# Mutations at the interface of a minibinder and cyclic pyranopterin monophosphate synthase

A helical methionine, met by residues from both helices of the binder, marks the site studied here on bacterial cyclic pyranopterin monophosphate synthase. Valines and lysines share its helix, and a β-sheet lies alongside. The 65-residue starting binder runs its N-terminal loop along the sheet and lays its two helices over the target helix.

Target sequence: MLTHFNEQQRARMVDVSHKEPTERTAVAKSRVVMKPATLQTIEQGKISKGDVLAVAQVAGVMAAKKTSELIPMCHPIFTTGVDLAFEKTADDTIEIKATVKTVGVTGVEMEALTAATAAALTIYDMCKSVDPDMVIGPTYLVRKTGGKSGDYVRTPEKG

Starting binder: VDRLGYGSFGGLMTDEDFLALIRRLERQYAENAAAGLPDPAFDRRMARELREAARWVERLILARR

The predicted pose of the binder on its target:
Amino acid sequence: MLTHFNEQQRARMVDVSHKEPTERTAVAKSRVVMKPATLQTIEQGKISKGDVLAVAQVAGVMAAKKTSELIPMCHPIFTTGVDLAFEKTADDTIEIKATVKTVGVTGVEMEALTAATAAALTIYDMCKSVDPDMVIGPTYLVRKTGGKSGDYVRTPEKG
Amino acid sequence: VDRLGYGSFGGLMTDEDFLALIRRLERQYAENAAAGLPDPAFDRRMARELREAARWVERLILARR
Repeated sequence: MLTHFNEQQRARMVDVSHKEPTERTAVAKSRVVMKPATLQTIEQGKISKGDVLAVAQVAGVMAAKKTSELIPMCHPIFTTGVDLAFEKTADDTIEIKATVKTVGVTGVEMEALTAATAAALTIYDMCKSVDPDMVIGPTYLVRKTGGKSGDYVRTPEKG
Repeated sequence: VDRLGYGSFGGLMTDEDFLALIRRLERQYAENAAAGLPDPAFDRRMARELREAARWVERLILARR
């Protein structure tokens, strides 16, 4: 039986019934580029829709936990930990780092990517009335560990 | 690189930590709505959505027992 084929065959979930549970971790990043004035407004807590980063944190964690509802080929997963970190990396840029952990038979890279993306979308949504030109991205996997096929670590790019 | 004050809570957030965060935000929006600032209809809606999220997380916690 073939899985993930796109040559006139339907997508199928990978059968994981034989795998042993392990601790699995994934880290993903995204970012939002905005006007420096918009970032200052977020820092000062003056966005009219409230605490932007706290709401983005909630959205990211919810998205990680609901990833199988959005990505049809992902198995439902009980996450044992989720972290969203926000950093100002330039006067116009908020970087988002999502870390997801589980004990299970499948990795959590999709959960980490979804969390980072949902947090970025939430920042955009709450600030779009004052800065519709914000840019989300790139979004990418930084690291995953705990699978039997070995770890993934993204090679850093300069800059 | 400046941290923005949100992120790790001494490690990864458990479901119980997350529930506490949601409940804190719900209270903030409910208090803003009661004070009439700045948009009480929006603040009431946000508080309601955060309440529903809290209920969902409570069900996750119960399901793990």

Every structure and every statement about binding here comes from computation, not measurement. Each step mutates the template, the best design so far, which is replaced only when a variant is predicted to bind better. Target residues are identified as such, and all others belong to the binder.

## Step 1: L to Y at position 25, L to S at position 50

L25 rests on target A54, while L50 grazes target V58. The double mutant is classified as strongly reducing predicted affinity. It has no reliable placement, so new contacts cannot be read. Tyrosine may crowd the interface, or serine may weaken the packing between the binder's helices.

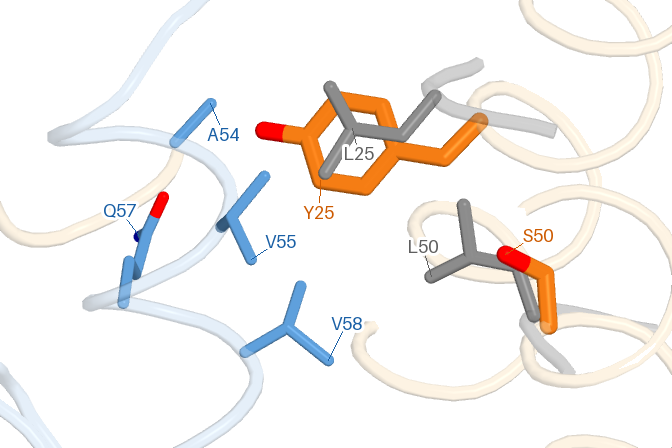
Positions 25 (L to Y) and 50 (L to S) near target A54 and V58, with old side chains gray, new ones orange and target residues blue. Here and below, any dashes link polar atoms that lie close in one sampled model; the description keeps to bonds found in a majority of the models.

## Step 2: G to Y at position 5, A to Y at position 53

G5, in the loop, has no lasting target contact, and A53, in the second helix, touches target M62. For this variant, the prediction is better binding, and it becomes the template. Y5 lies against target L53, A54, Q57 and F86, while Y53 reaches target V58 as well as M62. Both rings plausibly bury more nonpolar surface, although their contributions cannot be separated.

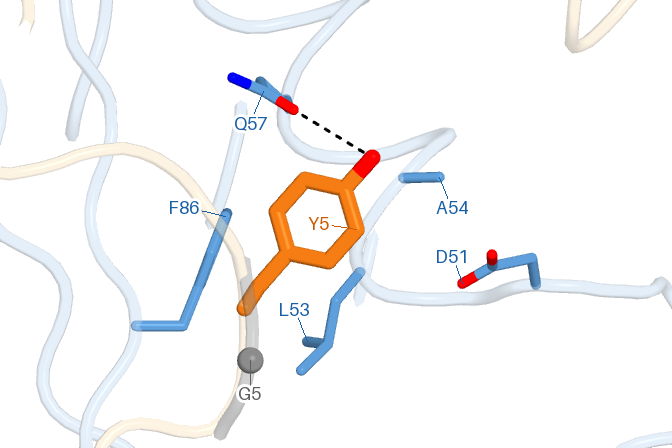
G to Y at position 5, with target L53, A54, Q57 and F86.

## Step 3: M to L at position 13

M13 touches target Q57 and forms a backbone hydrogen bond with target V82. Predicted affinity is maintained, and the template stands. L13 keeps the bond but leaves target Q57, and L4 loses its packing against target F86. The backbone pairing may matter more here than methionine's particular shape.

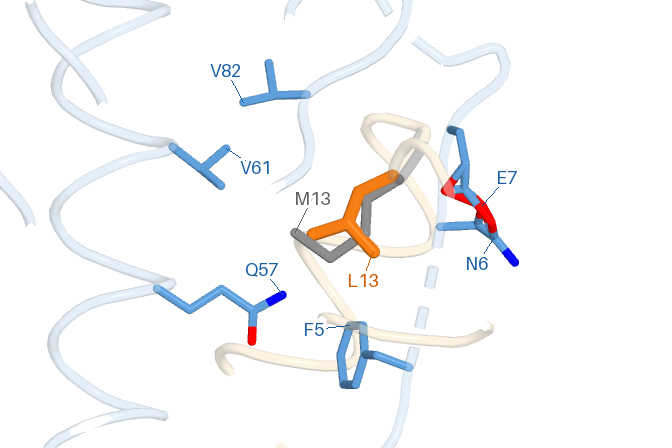
M to L at position 13, with target Q57, V61 and V82.

## Step 4: L to M at position 4

L4 sits among target E43, L53, F86, E87, K88 and I94, its backbone bonded to that of target F86. Given this mutation, the binder is expected to bind worse. M4 packs only against target E43, L53 and I94, its backbone bond shifts to target E87, and D2 loses its bond to target K88. Branched leucine probably holds the loop in better register with the strand.

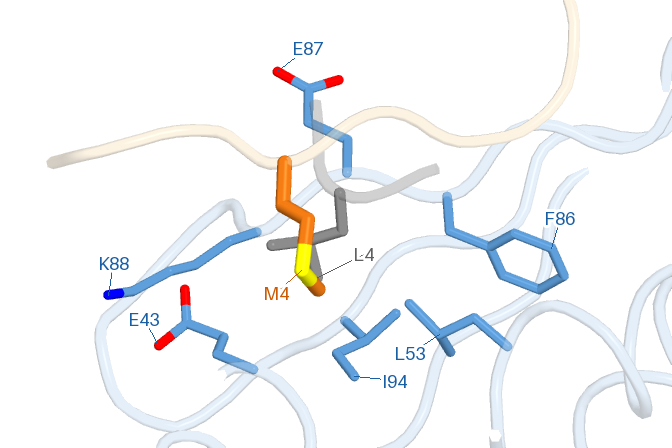
L to M at position 4, with target L53, F86, E87 and I94.

## Step 5: F to M at position 18

F18, in the first helix, covers target V58, V61, M62 and K65. Computation suggests far poorer binding. No dependable complex emerges, perhaps because a flexible chain cannot cover this largely hydrophobic patch as a broad, rigid ring does.

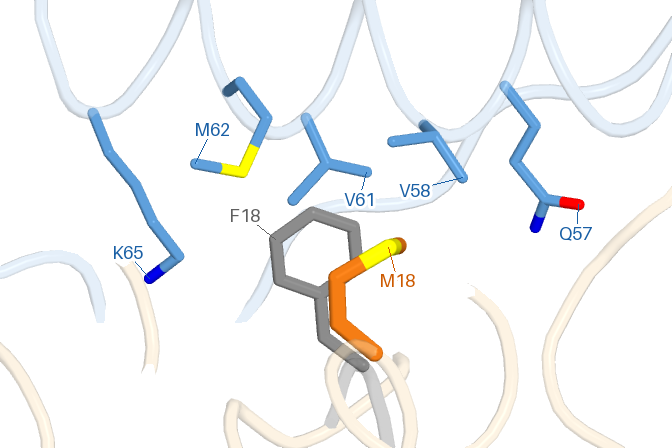
F to M at position 18, with target V58, V61, M62 and K65.

## Step 6: V to A at position 1, M to Q at position 13

V1 touches target E87, and M13 meets target Q57 and V82. The prediction classes this pair as sharply affinity-reducing. A1 moves to target T89, Q13 holds no steady contact, and neighboring L12 leaves target G81, V82 and D83. Since leucine is tolerated at position 13, polar glutamine may be unseating the loop, though A1 could contribute.

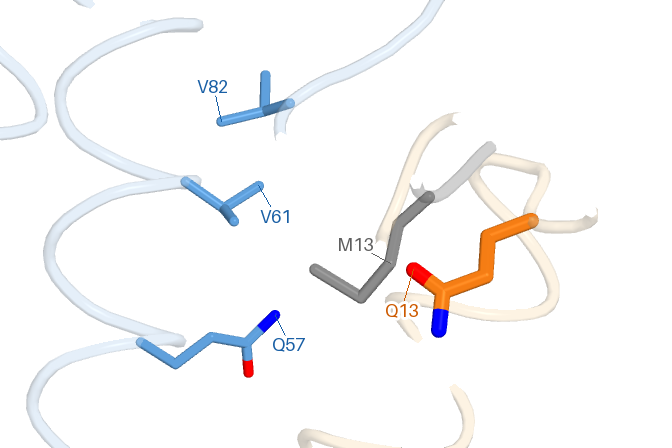
M to Q at position 13, with target Q57, V61 and V82.

## Step 7: D to E at position 15

D15, early in the first helix, forms a salt bridge with target K65. This variant, as modelled, binds far worse. The bridge disappears and L12 leaves target G81, V82 and D83, although R3 gains a salt bridge to target E87 and Y6 a hydrogen bond to target D83. Because the charge is unchanged, the extra methylene group appears to spoil the local geometry.

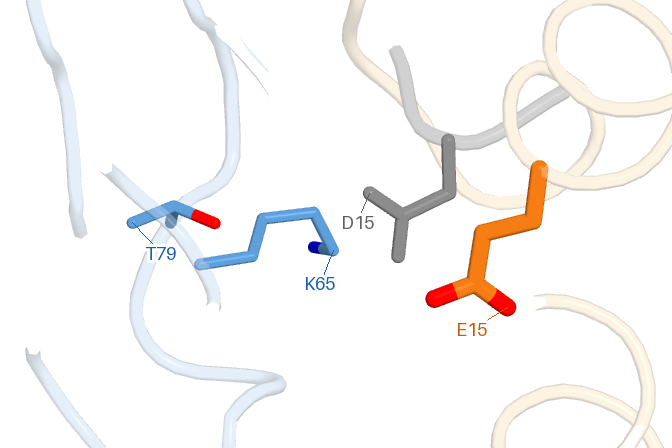
D to E at position 15, with target K65 and T79.

## Step 8: F to I at position 18, L to F at position 60

F18 spans target V58, V61, M62 and K65, whereas L60 only brushes target K65 and F78. Predicted affinity worsens greatly. I18 retains just target V61 and M62, F60 meets target M62 and K66, and L12 and L21 lose contacts. Removal of the ring at position 18 is the likelier cause, given step 5, but is not isolated here.

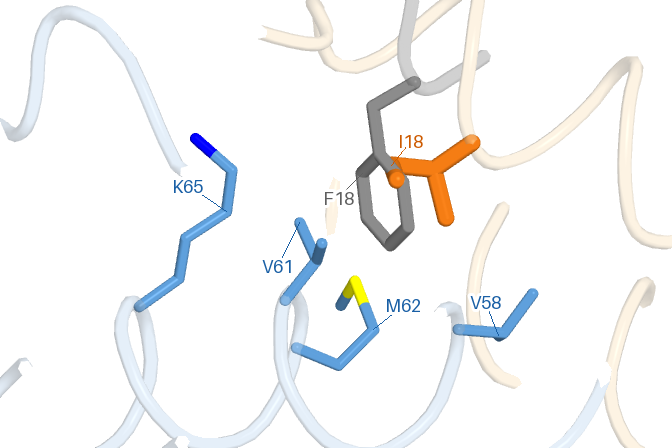
F to I at position 18, with target V58, V61, M62 and K65.

## Step 9: M to S at position 13, Y to W at position 29

M13 engages target Q57 and V82, while Y29 hydrogen-bonds to the backbone of target K49 and touches target G50 and V55. With these mutations, the binder is expected to bind much worse. S13 disengages, and L12 again leaves target G81, V82 and D83. W29 adds target M126 but forfeits the hydrogen bond. Either loss may matter, and the loop's response resembles that seen with polar Q13.

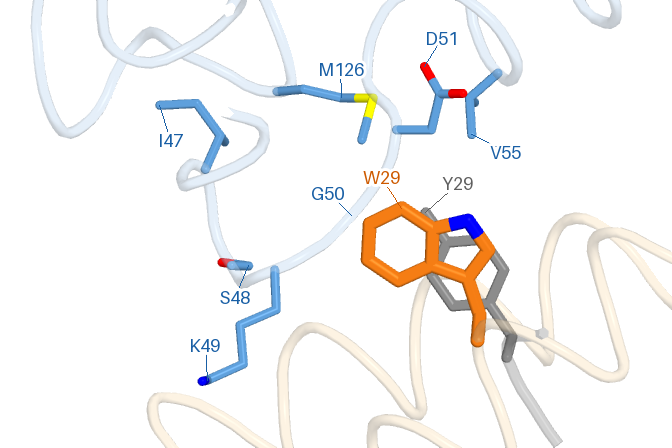
Y to W at position 29, with target K49, G50, V55 and M126.

## Step 10: Y to F at position 5, D to E at position 15

Y5 lies against target L53, A54, Q57 and F86, and D15 pairs with target K65. Evaluating the pair predicts far poorer binding. The variant cannot be placed with confidence. E15 alone produces a large loss in step 7, so the value of the Y5 hydroxyl remains unresolved.

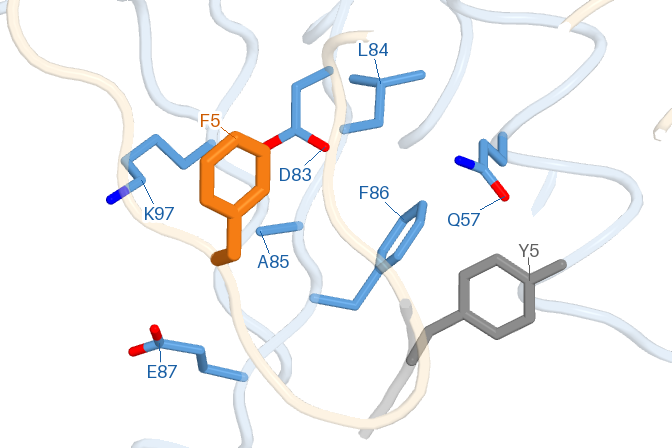
Y to F at position 5 in superposed designs, with target Q57, A85 and F86.

## Step 11: L to P at position 12, Y to I at position 53

L12 lies across target G81, V82, D83, T99 and K101, and Y53 covers target V58 and M62. The computed classification is affinity-reducing. P12 loses target T99 and I53 loses target V58, while M46 gains target V55. Both replacements have less reach, and either could account for the decline.

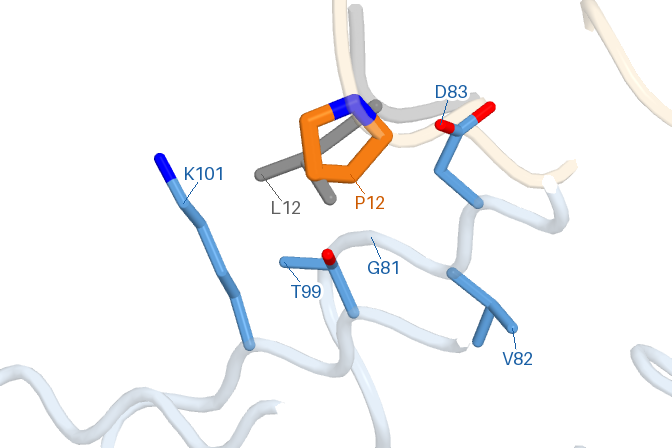
L to P at position 12, with target G81, V82, D83, T99 and K101.

## Step 12: Y to K at position 6, L to A at position 50

In the template, Y6 only skims target Q57, L84 and A85, and L50 grazes target V58. The prediction for this variant is much weaker binding. No trustworthy arrangement is found, and such slight contacts do not explain the loss. As in step 1, shortening L50 may disturb the binder's own core, but neither step tests this alone.

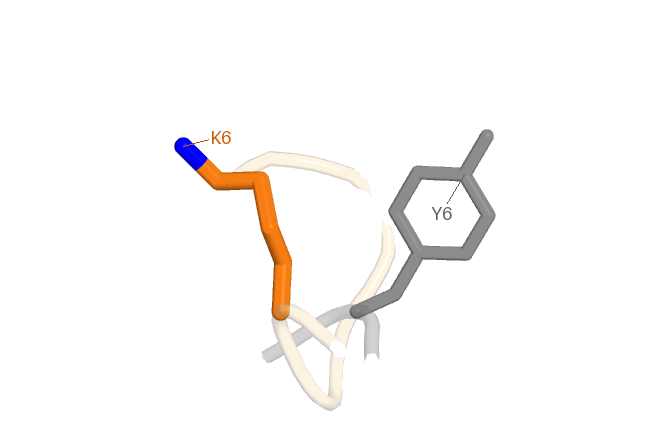
Y to K at position 6, with no target residue near enough to draw.

## Step 13: Y to F at position 6, G to N at position 11

Y6 lightly contacts target Q57, L84 and A85, and G11 just reaches target D83. Modelled affinity worsens. F6 has no persistent contact, and N11 remains marginal against target D83. The contacts explain little, although the loop may depend on glycine's flexibility or on the tyrosine hydroxyl.

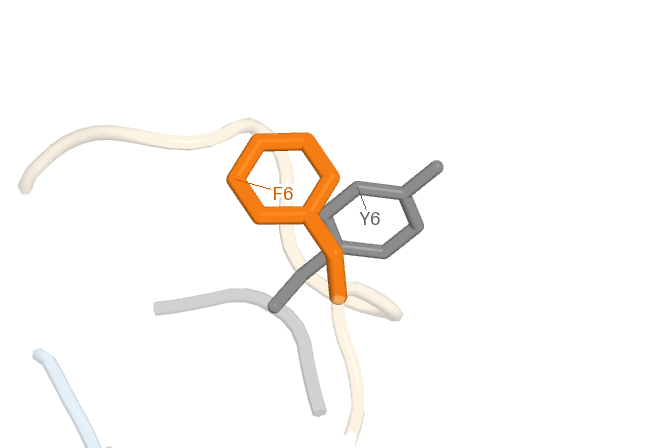
Y to F at position 6, with no target residue in drawing range.

## Step 14: S to D at position 8

S8 makes only glancing contact with target D83. If the binder carries this mutation, it is expected to bind about the same, so the template keeps serine. D8 finds no steady partner, which suggests that this loop position contributes little and can accommodate a charge.

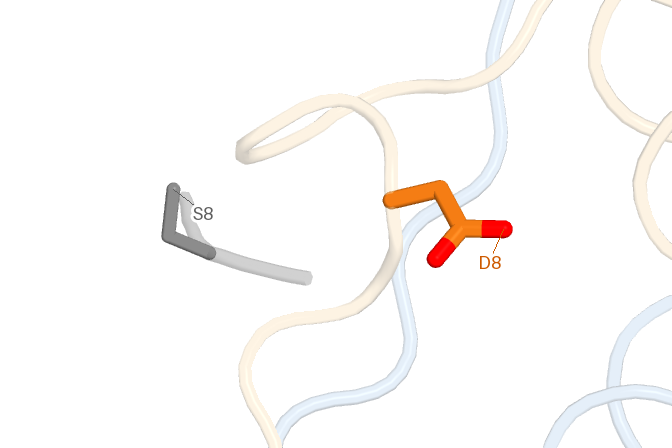
S to D at position 8 in superposed designs, with no target residue close enough to show.

## Step 15: G to D at position 11, Y to H at position 53

G11 brushes target D83, and Y53 rests on target V58 and M62. The calculation suggests poorer binding. D11 has no stable contact, and H53, like I53, keeps only target M62. Losing target V58 is a plausible cause, as is placing an acid near target D83 or removing the glycine.

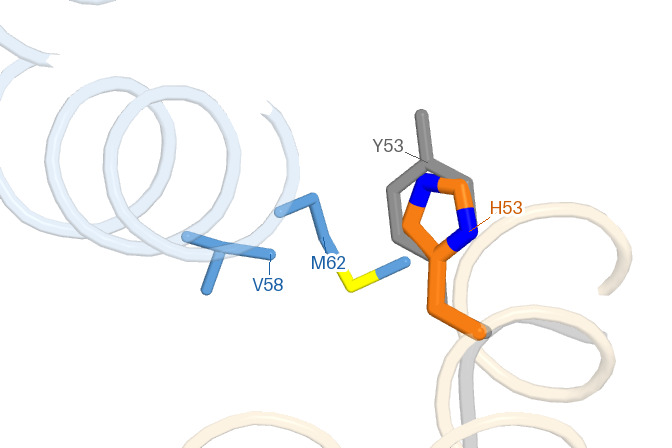
Y to H at position 53, with target V58 and M62.

## Step 16: T to H at position 14, D to Q at position 15

T14 scarcely reaches target T80, while D15 bridges to target K65. This mutant is predicted to be strongly affinity-reducing. Its position on the target is uncertain. Neutral glutamine cannot form the salt bridge, whose loss also accompanies the decline in step 7, although H14 may share responsibility.

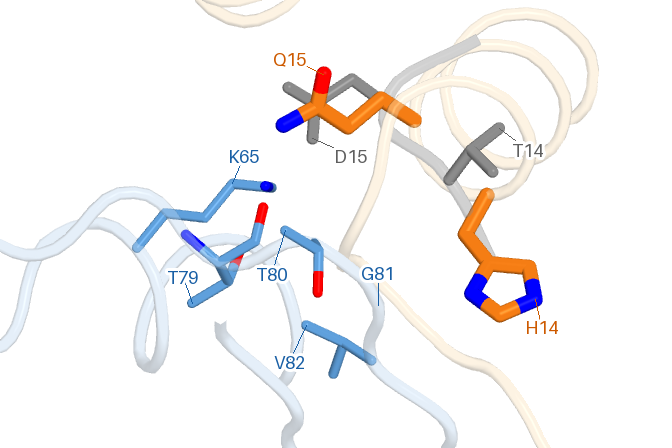
Positions 14 (T to H) and 15 (D to Q) in superposed designs, with target K65, T79 and T80.

## Step 17: G to N at position 7

G7 makes marginal contact with target L84. This variant is predicted to bind better and becomes the template. N7 hydrogen-bonds to target D83, and L25 gains contact with target V55. An amide is a suitable donor for a carboxylate, and it probably gives the loop another tether to the sheet.

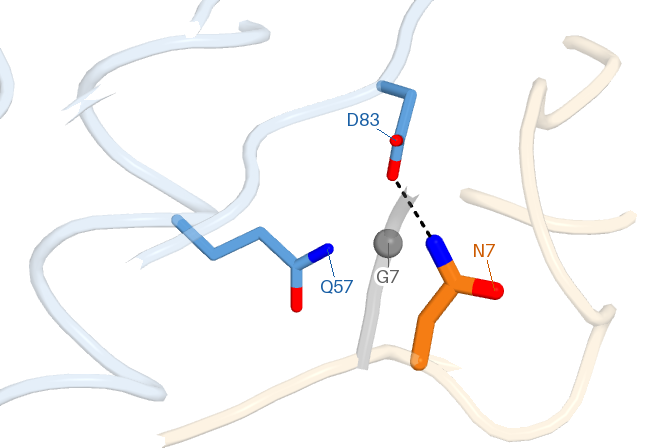
G to N at position 7 in superposed designs, with target Q57 and D83.

## Step 18: N to R at position 32, R to Q at position 65

Neither N32, in the first helix, nor the terminal R65 contacts the target consistently. Predicted affinity improves, and both mutations enter the template. R32 hydrogen-bonds to the backbone of target S48, Y29 gains packing against target K49, and M46 meets target V55. Q65 remains free, so arginine's reach is the more evident explanation, but neither mutation is tested alone.

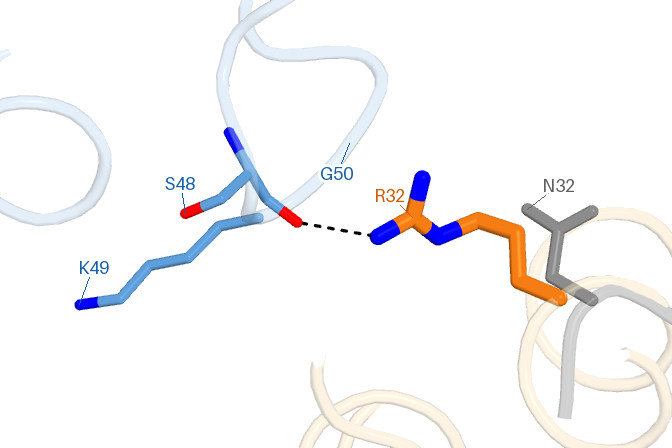
N to R at position 32, with target S48, K49 and G50.

## Step 19: D to N at position 2, P to D at position 38

D2 packs against target K88 and shares a backbone hydrogen bond with it, while P38 touches target S48. With this pair, the binder is expected to bind much as before, and the template is retained. N2 keeps the bond without the packing, and D38 still meets target S48. A backbone interaction presumably tolerates such a similar side chain.

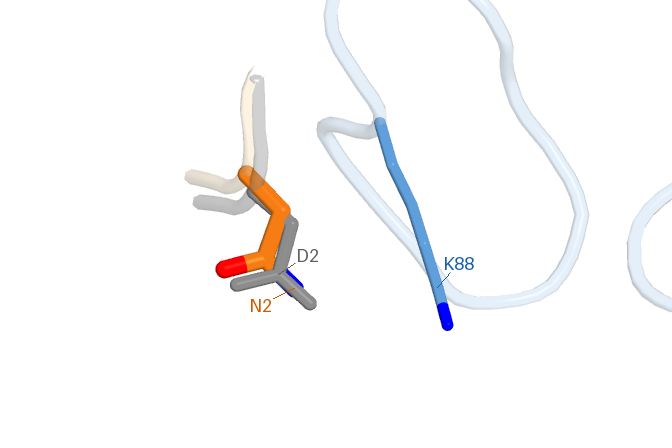
D to N at position 2, with target K88.

## The resulting design and what the predictions favor

The best design is the product of step 18, which carries Y5, N7, R32, Y53 and Q65. Its modelled interface is confident, and it is predicted to bind far better than the starting binder.

Final binder: VDRLYYNSFGGLMTDEDFLALIRRLERQYAERAAAGLPDPAFDRRMARELREYARWVERLILARQ

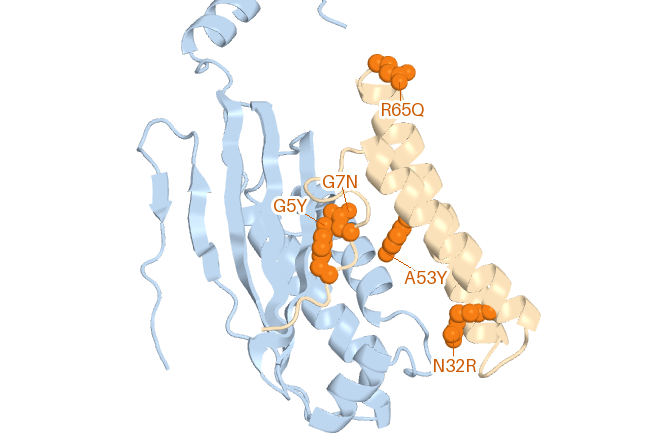
The whole final complex, with the target pale blue, the binder pale orange and side chains that differ from the start as orange spheres.

On the target helix, the predictions favor aromatic coverage beside a precisely placed charge. F18 and Y53 cover target V58 and M62, joined on the methionine by the untested W56, while the short acid D15 pairs with target K65. Farther along, the favored design sets L25 against target A54 and V55, and uses the long hydrogen-bond donors Y29 and R32 to reach the backbone of the target loop.

Along the sheet, the predictions favor backbone pairing supported by nonpolar side chains, with leucine at positions 4 and 12 and methionine or leucine at 13. N7 adds an amide for target D83. Y5 ends with a backbone bond to target F86 rather than its earlier packing, so the role of its ring is less certain.

The clearest things to avoid are methionine at position 4 or 18 and a longer acid at 15. Paired mutations also argue, less directly, against polar residues at 13, smaller ones at 50 or 53, bulkier ones at 25 or 29, and replacement of G11. Positions 2, 8 and 38 accept the polar substitutions tried with little change in predicted binding.